# Side-chain changes in a minibinder for tubulin-specific chaperone A

The target was tubulin-specific chaperone A from Alternaria.

Target sequence: MSLPNNADDPVARLEAELAQEKAAHSRTAKALQSITYLHDNQAVTISSQIGIIRAQIQRHPEDIDIIQKEAKEAEDERQRKKAEAVSKGVRM

Starting binder sequence: QNKNGYETSKDVAKRLKAVRATMKKAGNLGGFPLDHIEKFAKRHPDKKLGKEALKNVKQLAKSGKKYKIIEKKLEILLKIQKKLDAIDAALQ

A model of the two together, with the target as the first chain:
């Protein structure tokens, strides 16, 4: 050990890297902690909102058919336009 | 948590998986995209029903956006945790 500079020491380099990553972890964990209250409330809220919407759908099965038909028509149109674009590219 | 006072990568991955599962449930209500339910609610002939459905869909979408922030923070934390695990192993 003839060098006062620890930059070439692999153990010292790893320990410096560890300190840097621990600091980054602490900053990220603190940011997540500051929104943990929202996280717990949002999970309960999302579950309740899903239940309300599912119950509404089950009470009106005719609306389900309309929504499904429109979603299918939108998907079919998207696929038709995609296929049309490919066909025009080949023929042109 | 480990002896360094931060969550293990296994713990963080478990939380991330739970967050993603919740967001998937929120985006897939009985097999139809949430945006098609919203479009139908805006033009529903029963204005009272449409307004109620639209309110519920909008609240769920807002909750989902907040949950996406949590997902991003957990992704960052998982990457940092994996780096810490690797550095700790190299120092053994």
């Amino acid at each position: 050990m003839s060098l006062p500079n620890n930059a070439d020491d692999p153990v010292a380099r790893l320990e410096a890297e560890l300190a840097q990553e621990k600091a980054a972890h602490s900053r990220t964990a603190k940011a997540l902690q500051s929104i943990t209250y929202l996280h717990d409330n949002q999970a309960v809220t999302i579950s309740s909102q899903i239940g309300i919407i599912r119950a509404q759908i089950q009470r009106h099965p005719e609306d389900i058919d309309i929504i499904q038909k429109e979603a299918k028509e939108a998907e079919d149109e998207r696929q038709r336009k995609k296929a049309e674009a490919v066909s025009k590219g080949v023929r042109m | 948590q480990n002896k360094n006072g931060y969550e293990t990568s296994k713990d963080v991955a478990k939380r991330l998986k739970a967050v993603r599962a919740t967001m998937k449930k929120a985006g897939n209500l009985g097999g139809f995209p949430l945006d098609h339910i919203e479009k139908f609610a805006k033009r529903h002939p029963d204005k009272k029903l449409g307004k109620e459905a639209l309110k519920n869909v909008k609240q769920l979408a807002k909750s989902g956006k907040k949950y996406k922030i949590i997902e991003k923070k957990l992704e960052i934390l998982l990457k940092i945790q994996k780096k810490l695990d690797a550095i700790d192993a190299a120092l053994q």

All structures and binding outcomes here were predicted by computer rather than measured.

## 1. R15W + F40K

Following R15W + F40K, the complex was predicted to be less stable than with the starting design, the first baseline. Neither binder could be placed reliably on the target, so contacts could not explain the decline. Both changes were dropped.

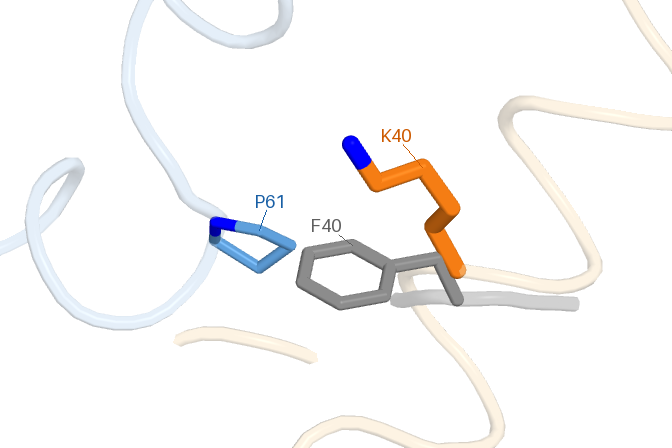
F40K near target P61, with the old binder laid onto the new pose, the old side chain gray, the new one orange and the target residue blue. These views use one predicted model apiece and draw its polar contacts as dashes; the text goes by what most predictions agree on, which may be fewer bonds.

## 2. Y6D + R43N + I70V

Judged against the baseline, the Y6D + R43N + I70V variant's predicted hold was neither firmer nor looser. The changes lay in a loop, helix 2 and helix 3, respectively, and the binder's placement remained uncertain. None was kept.

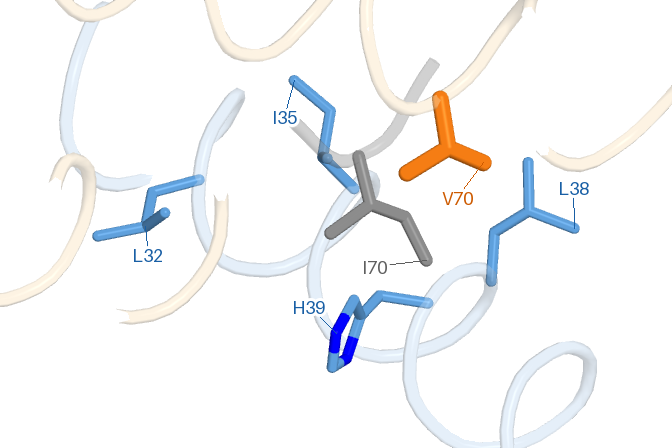
I70V with target L32, I35, L38 and H39.

## 3. F32Y

Under F32Y, predicted binding was essentially unaffected. The change added a hydroxyl to an aromatic ring in a binder loop, but there was still no dependable complex in which to interpret it. The starting design remained the baseline.

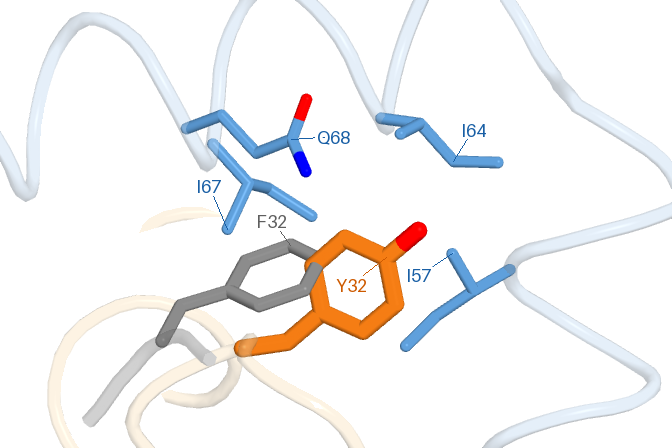
F32Y with target I57, I64, I67 and Q68.

## 4. E7P + L29V + F40M

Following E7P + L29V + F40M, the modelled complex was far more stable, and the binder took up a well-defined position. In its loops, P7 rested against target A29 and L32, while V29 met target I50, I53 and R54. In helix 2, M40 lay along target D63, I66 and I67.

All three new side chains were nonpolar and faced partly hydrophobic patches. Proline removed a charge and may have stiffened its loop, valine needed less room than leucine, and methionine could bend where phenylalanine could not. Any of these might have mattered, and all three changes entered the new baseline.

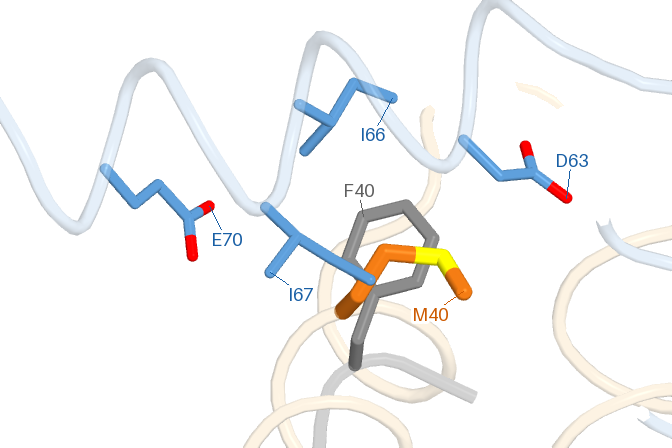
F40M with target D63, I66, I67 and E70.

## 5. Y6L + I70T + L84I

The Y6L + I70T + L84I variant's computed hold was far looser than the baseline's. Binder loop residue 6 still touched target H25. In helix 3, residue 70 traded nonpolar contact with target L38 for a hydrogen bond to target Q42. Residue 84 kept target H25 but exchanged target A24 and T28 for E21.

Isoleucine branches closer to the backbone than leucine and may have fitted poorly, while polar threonine may have cost useful packing. The effects could not be separated, and the variant was discarded.

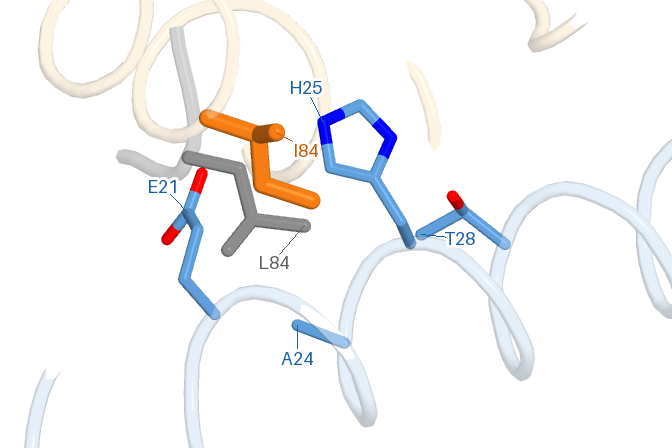
L84I with target E21, A24, H25 and T28.

## 6. Q59A

Under Q59A, binding was predicted to stay about the same. Glutamine and alanine at this helix 3 position both only grazed target Q49, suggesting that the longer side chain contributed little. The baseline kept Q59.

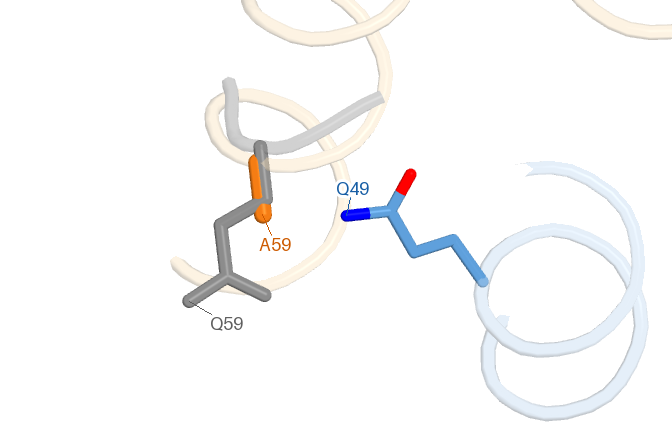
Q59A with target Q49.

## 7. Y6L + A53W + N56Q

Following Y6L + A53W + N56Q, the predicted complex was about equally stable. Binder L6 preserved the contact with target H25. In helix 3, W53 leaned on target Q56 and I57, where alanine had scarcely reached the former. Binder residue 56 stayed against target I52 and I53 but lost its hydrogen bond to target Q56.

Elsewhere, binder H44 replaced M40 against target D63, and binder I37 left target I53. Gains and losses may have cancelled, and nothing was carried forward.

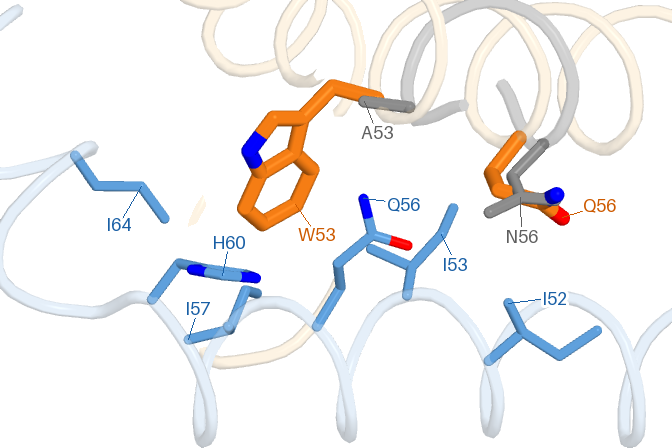
N56Q and A53W with target I52, I53, Q56, I57, H60 and I64.

## 8. I70L

Against the baseline, the I70L variant's modelled hold was neither firmer nor looser. Leucine retained target L38 and also reached target H39, an extra contact that apparently added little. The binder kept I70.

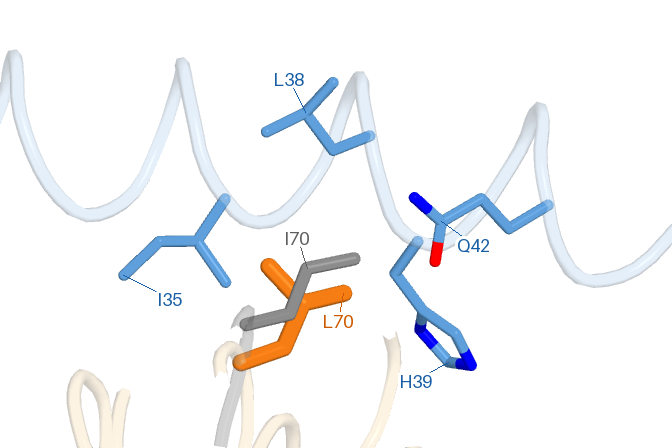
I70L with target I35, L38, H39 and Q42.

## 9. F32V + I80V + L84G

Under F32V + I80V + L84G, predicted binding was far worse. The binder's loop residue F32 had spanned target I64, I67 and Q68, of which valine reached only I67. In helix 3, G84 gave up target A24, H25 and T28 and merely brushed E21, while residue 80 remained marginal to target T28.

A new hydrogen bond from binder Q81 to target H25 did not compensate. Lost packing at 32 and 84 was a plausible cause, as was glycine's tendency to destabilize helices. All three changes were dropped.

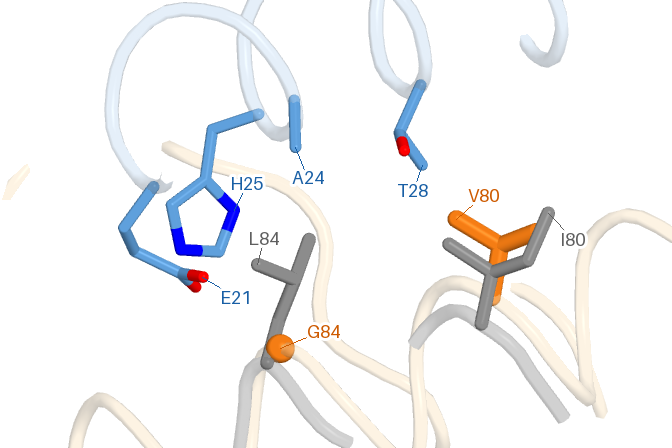
L84G and I80V with target E21, A24, H25 and T28.

## 10. A53Y

Following A53Y, the complex was predicted to be more stable. Where alanine had hardly reached target Q56, tyrosine extended from helix 3 to lie against target Q56 and D63, forming a hydrogen bond with the latter. Binder H44 also gained contact with target D63.

This single change could take the credit. Tyrosine combines a broad ring with a hydroxyl suited to a carboxylate, which probably helped. Tryptophan had made no such bond in variant 7, although its companion changes clouded that comparison. Y53 joined the baseline.

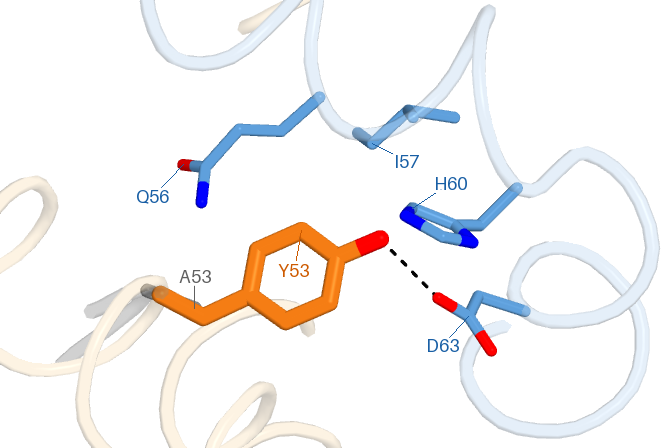
A53Y with target Q56, I57, H60 and D63.

## 11. M40Y + R43N + D88E

Judged against the new baseline, the M40Y + R43N + D88E variant's predicted hold was looser. In helix 2, Y40 kept methionine's partners and added a hydrogen bond to target D63, while N43 lost arginine's salt bridges to target E70 and E73. In helix 3, E88 lost aspartate's hydrogen bond to target H25 but stayed near the like charge of target E21.

Either the lost polar contacts or a rigid ring at binder position 40 could have been responsible. The baseline stood.

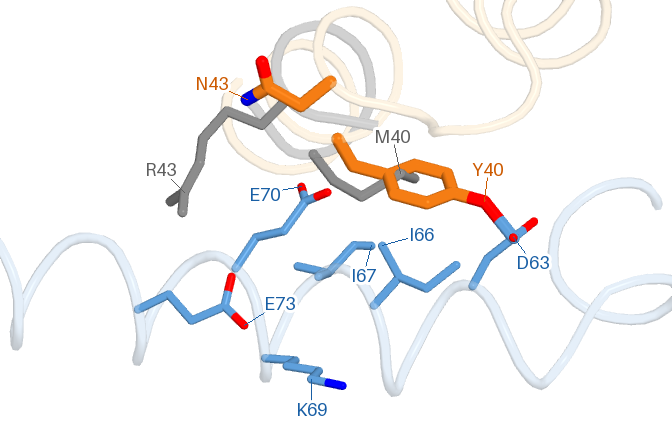
M40Y and R43N with target D63, I66, I67, K69, E70 and E73.

## 12. D11Y + V57F

Under D11Y + V57F, computed binding was worse. Y11 in helix 1 made fuller contact with target L32 than aspartate had, whereas F57 in helix 3, like valine, only skimmed target I53.

Binder I37, Q59 and I70 gained contacts with target I57, Q49 and H39, respectively. However, binder R15 left target L32, and binder T22 and Y67 lost hydrogen bonds to target H39. The bulky rings may have shifted how the binder sat, and neither was retained.

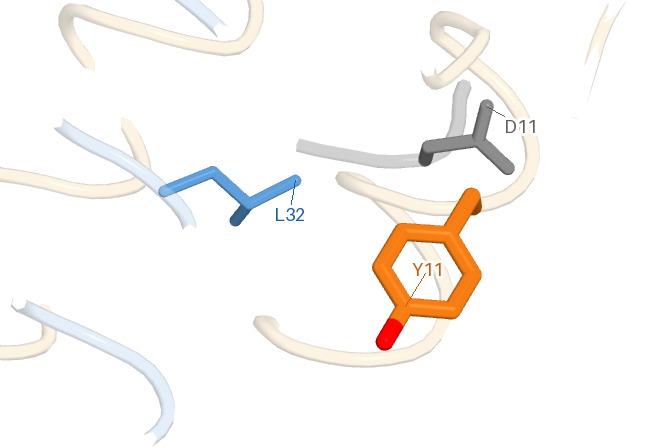
D11Y with target L32.

## 13. I70L

Following I70L, now alongside binder Y53, the modelled complex was about as stable as before. Isoleucine only lightly touched target I35 and L38, whereas leucine settled against both and against target H39. Closer contact brought no evident benefit, so the baseline kept I70.

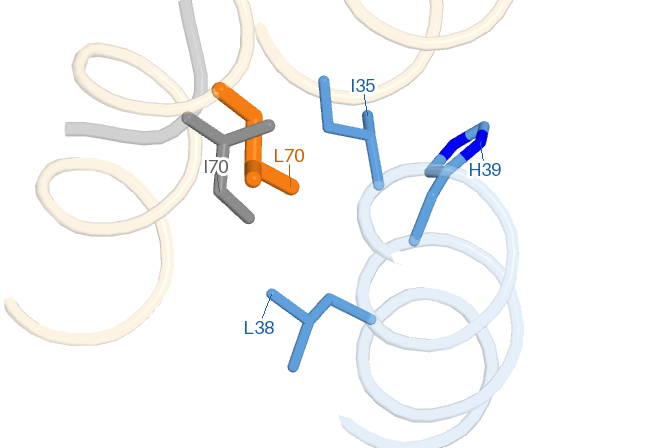
I70L with target I35, L38 and H39.

## 14. K39A + L91Q

The K39A + L91Q variant's expected hold roughly matched the baseline's. In helix 2, alanine still contacted target E70, as lysine had. Near the end of helix 3, glutamine replaced leucine's faint contacts with target L18 and E21 with a hydrogen bond to that glutamate. Both positions seemed tolerant, and neither change was kept.

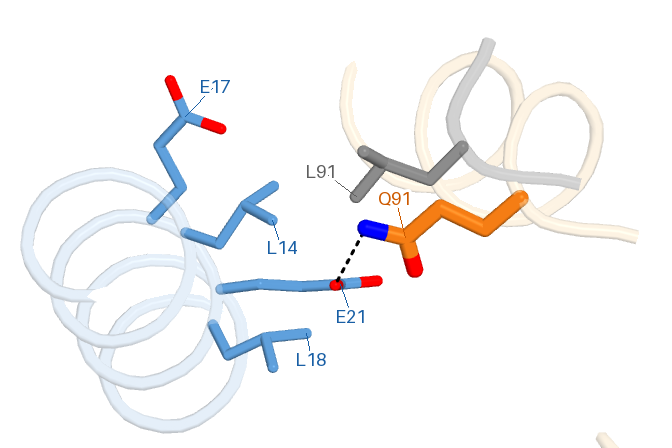
L91Q with target L14, E17, L18 and E21.

## 15. R43N + Y67L

Under R43N + Y67L, predicted binding was better. Binder N43 gave up the salt bridges to target E70 and E73 and only grazed the former. In helix 3, L67 stayed against target Q42 and I46 but lost tyrosine's packing with target H39 and its hydrogen bonds to the target backbone at H39 and A43.

These losses did not explain the gain, but hydrogen bonds appeared elsewhere: binder K25 bonded to target S47, and backbone bonds linked binder M40 to target E70 and binder Q59 to target Q49. Smaller side chains may have let the helices settle differently. R43N had also appeared in variants 2 and 11 without a gain, but neither change was tested alone. Both entered the baseline.

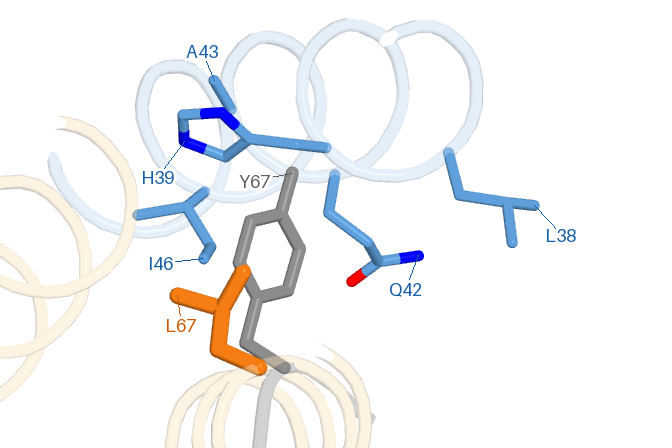
Y67L with target L38, H39, Q42, A43 and I46.

## 16. I70L

Following I70L on this baseline, the complex's predicted stability was about equal. Leucine extended the contact with target L38 to target I35 and H39. Binder R15 gained a hydrogen bond to target T36 and binder I87 met target E21, while binder V12 left target L32. The rearrangement brought no clear advantage and was not adopted.

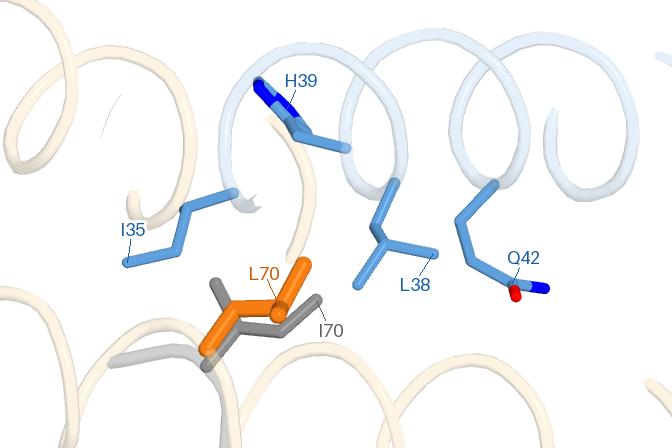
I70L with target I35, L38, H39 and Q42.

## 17. I70L + K73Q

Compared with the baseline, the I70L + K73Q variant's computed hold was neither firmer nor looser. Binder L70 again added target I35 and H39 to its contacts, and nearby residue 73 only brushed target I35, whether charged or neutral. Binder S63 gained a hydrogen bond to target Q42, and binder L84 reached target T28, apparently to little effect. The baseline was unchanged.

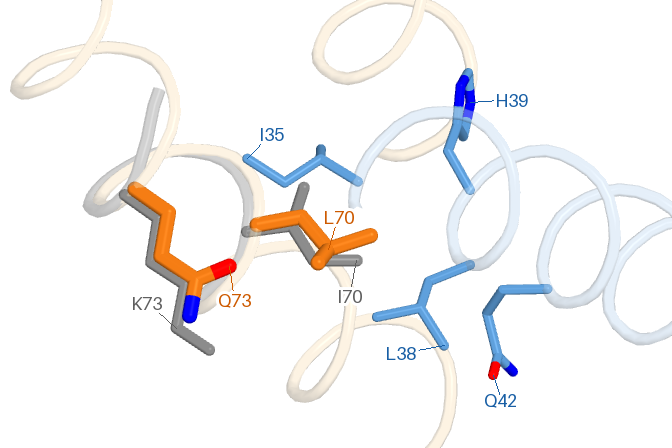
I70L and K73Q with target I35, L38, H39 and Q42.

## 18. N2V + K39R

Under N2V + K39R, modelled binding was essentially unaffected. Binder loop residue 2 lost its slight contact with target H25. Binder R39 lay more fully against target E70 and A74 than lysine had, forming a salt bridge with the glutamate.

Binder H36 also met target A71, but the backbone hydrogen bond between binder M40 and target E70 disappeared, perhaps offsetting the gains. Neither change was kept.

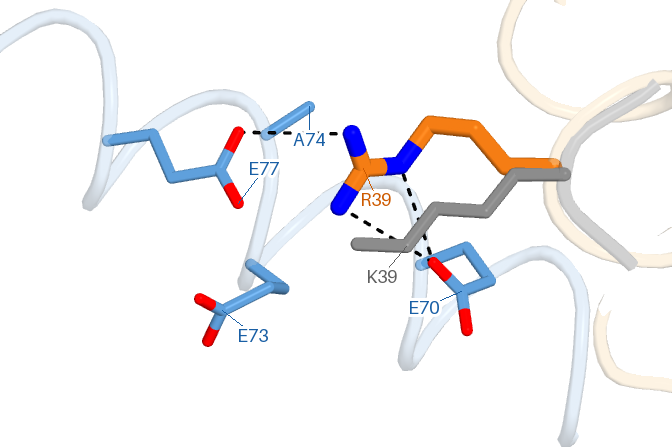
K39R with target E70, E73, A74 and E77.

## What this target wants from a binder

The best design was variant 15, which carried E7P + L29V + F40M + R43N + A53Y + Y67L and was predicted to bind far better than the start.

Final binder sequence: QNKNGYPTSKDVAKRLKAVRATMKKAGNVGGFPLDHIEKMAKNHPDKKLGKEYLKNVKQLAKSGKKLKIIEKKLEILLKIQKKLDAIDAALQ

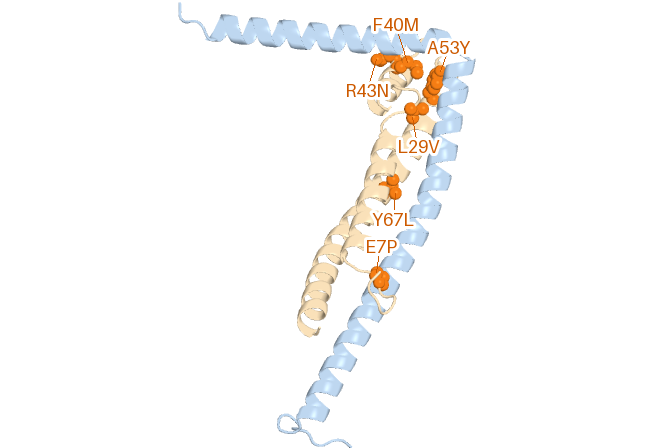
The whole final complex, with the target pale blue, the binder pale orange and the side chains that differ from the start as orange spheres.

The predictions favored a long, largely nonpolar face laid along the target's helices. Binder P7 covered target A29 and L32, binder V29 and L60 met target I50 and I53, and binder F32 and M40 shared target I67. Proline at 7, compact valine at 29 and flexible methionine at 40 were supported as a group. The case for an aromatic ring at 32 and leucine at 84 likewise rested on combined changes.

The clearest single preference was tyrosine at binder position 53, with its hydrogen bond to target D63. Asparagine at 43 and leucine at 67 were favored as a pair. Other polar links in the final model joined binder R15 to target H39 and D40, binder N56 to target Q56, and binder D88 to target H25. Binder position 70 accepted isoleucine or leucine, and positions 2, 39, 59, 73 and 91 appeared tolerant of the changes tried.

The predictions disfavored combinations that trimmed binder residues 32 and 84, paired threonine at 70 with isoleucine at 84, put lysine or tyrosine at 40, or added large rings at 11, 15 or 57. Extra contacts and salt bridges did not reliably improve predicted binding, so each change was best judged by what happened across the whole interface.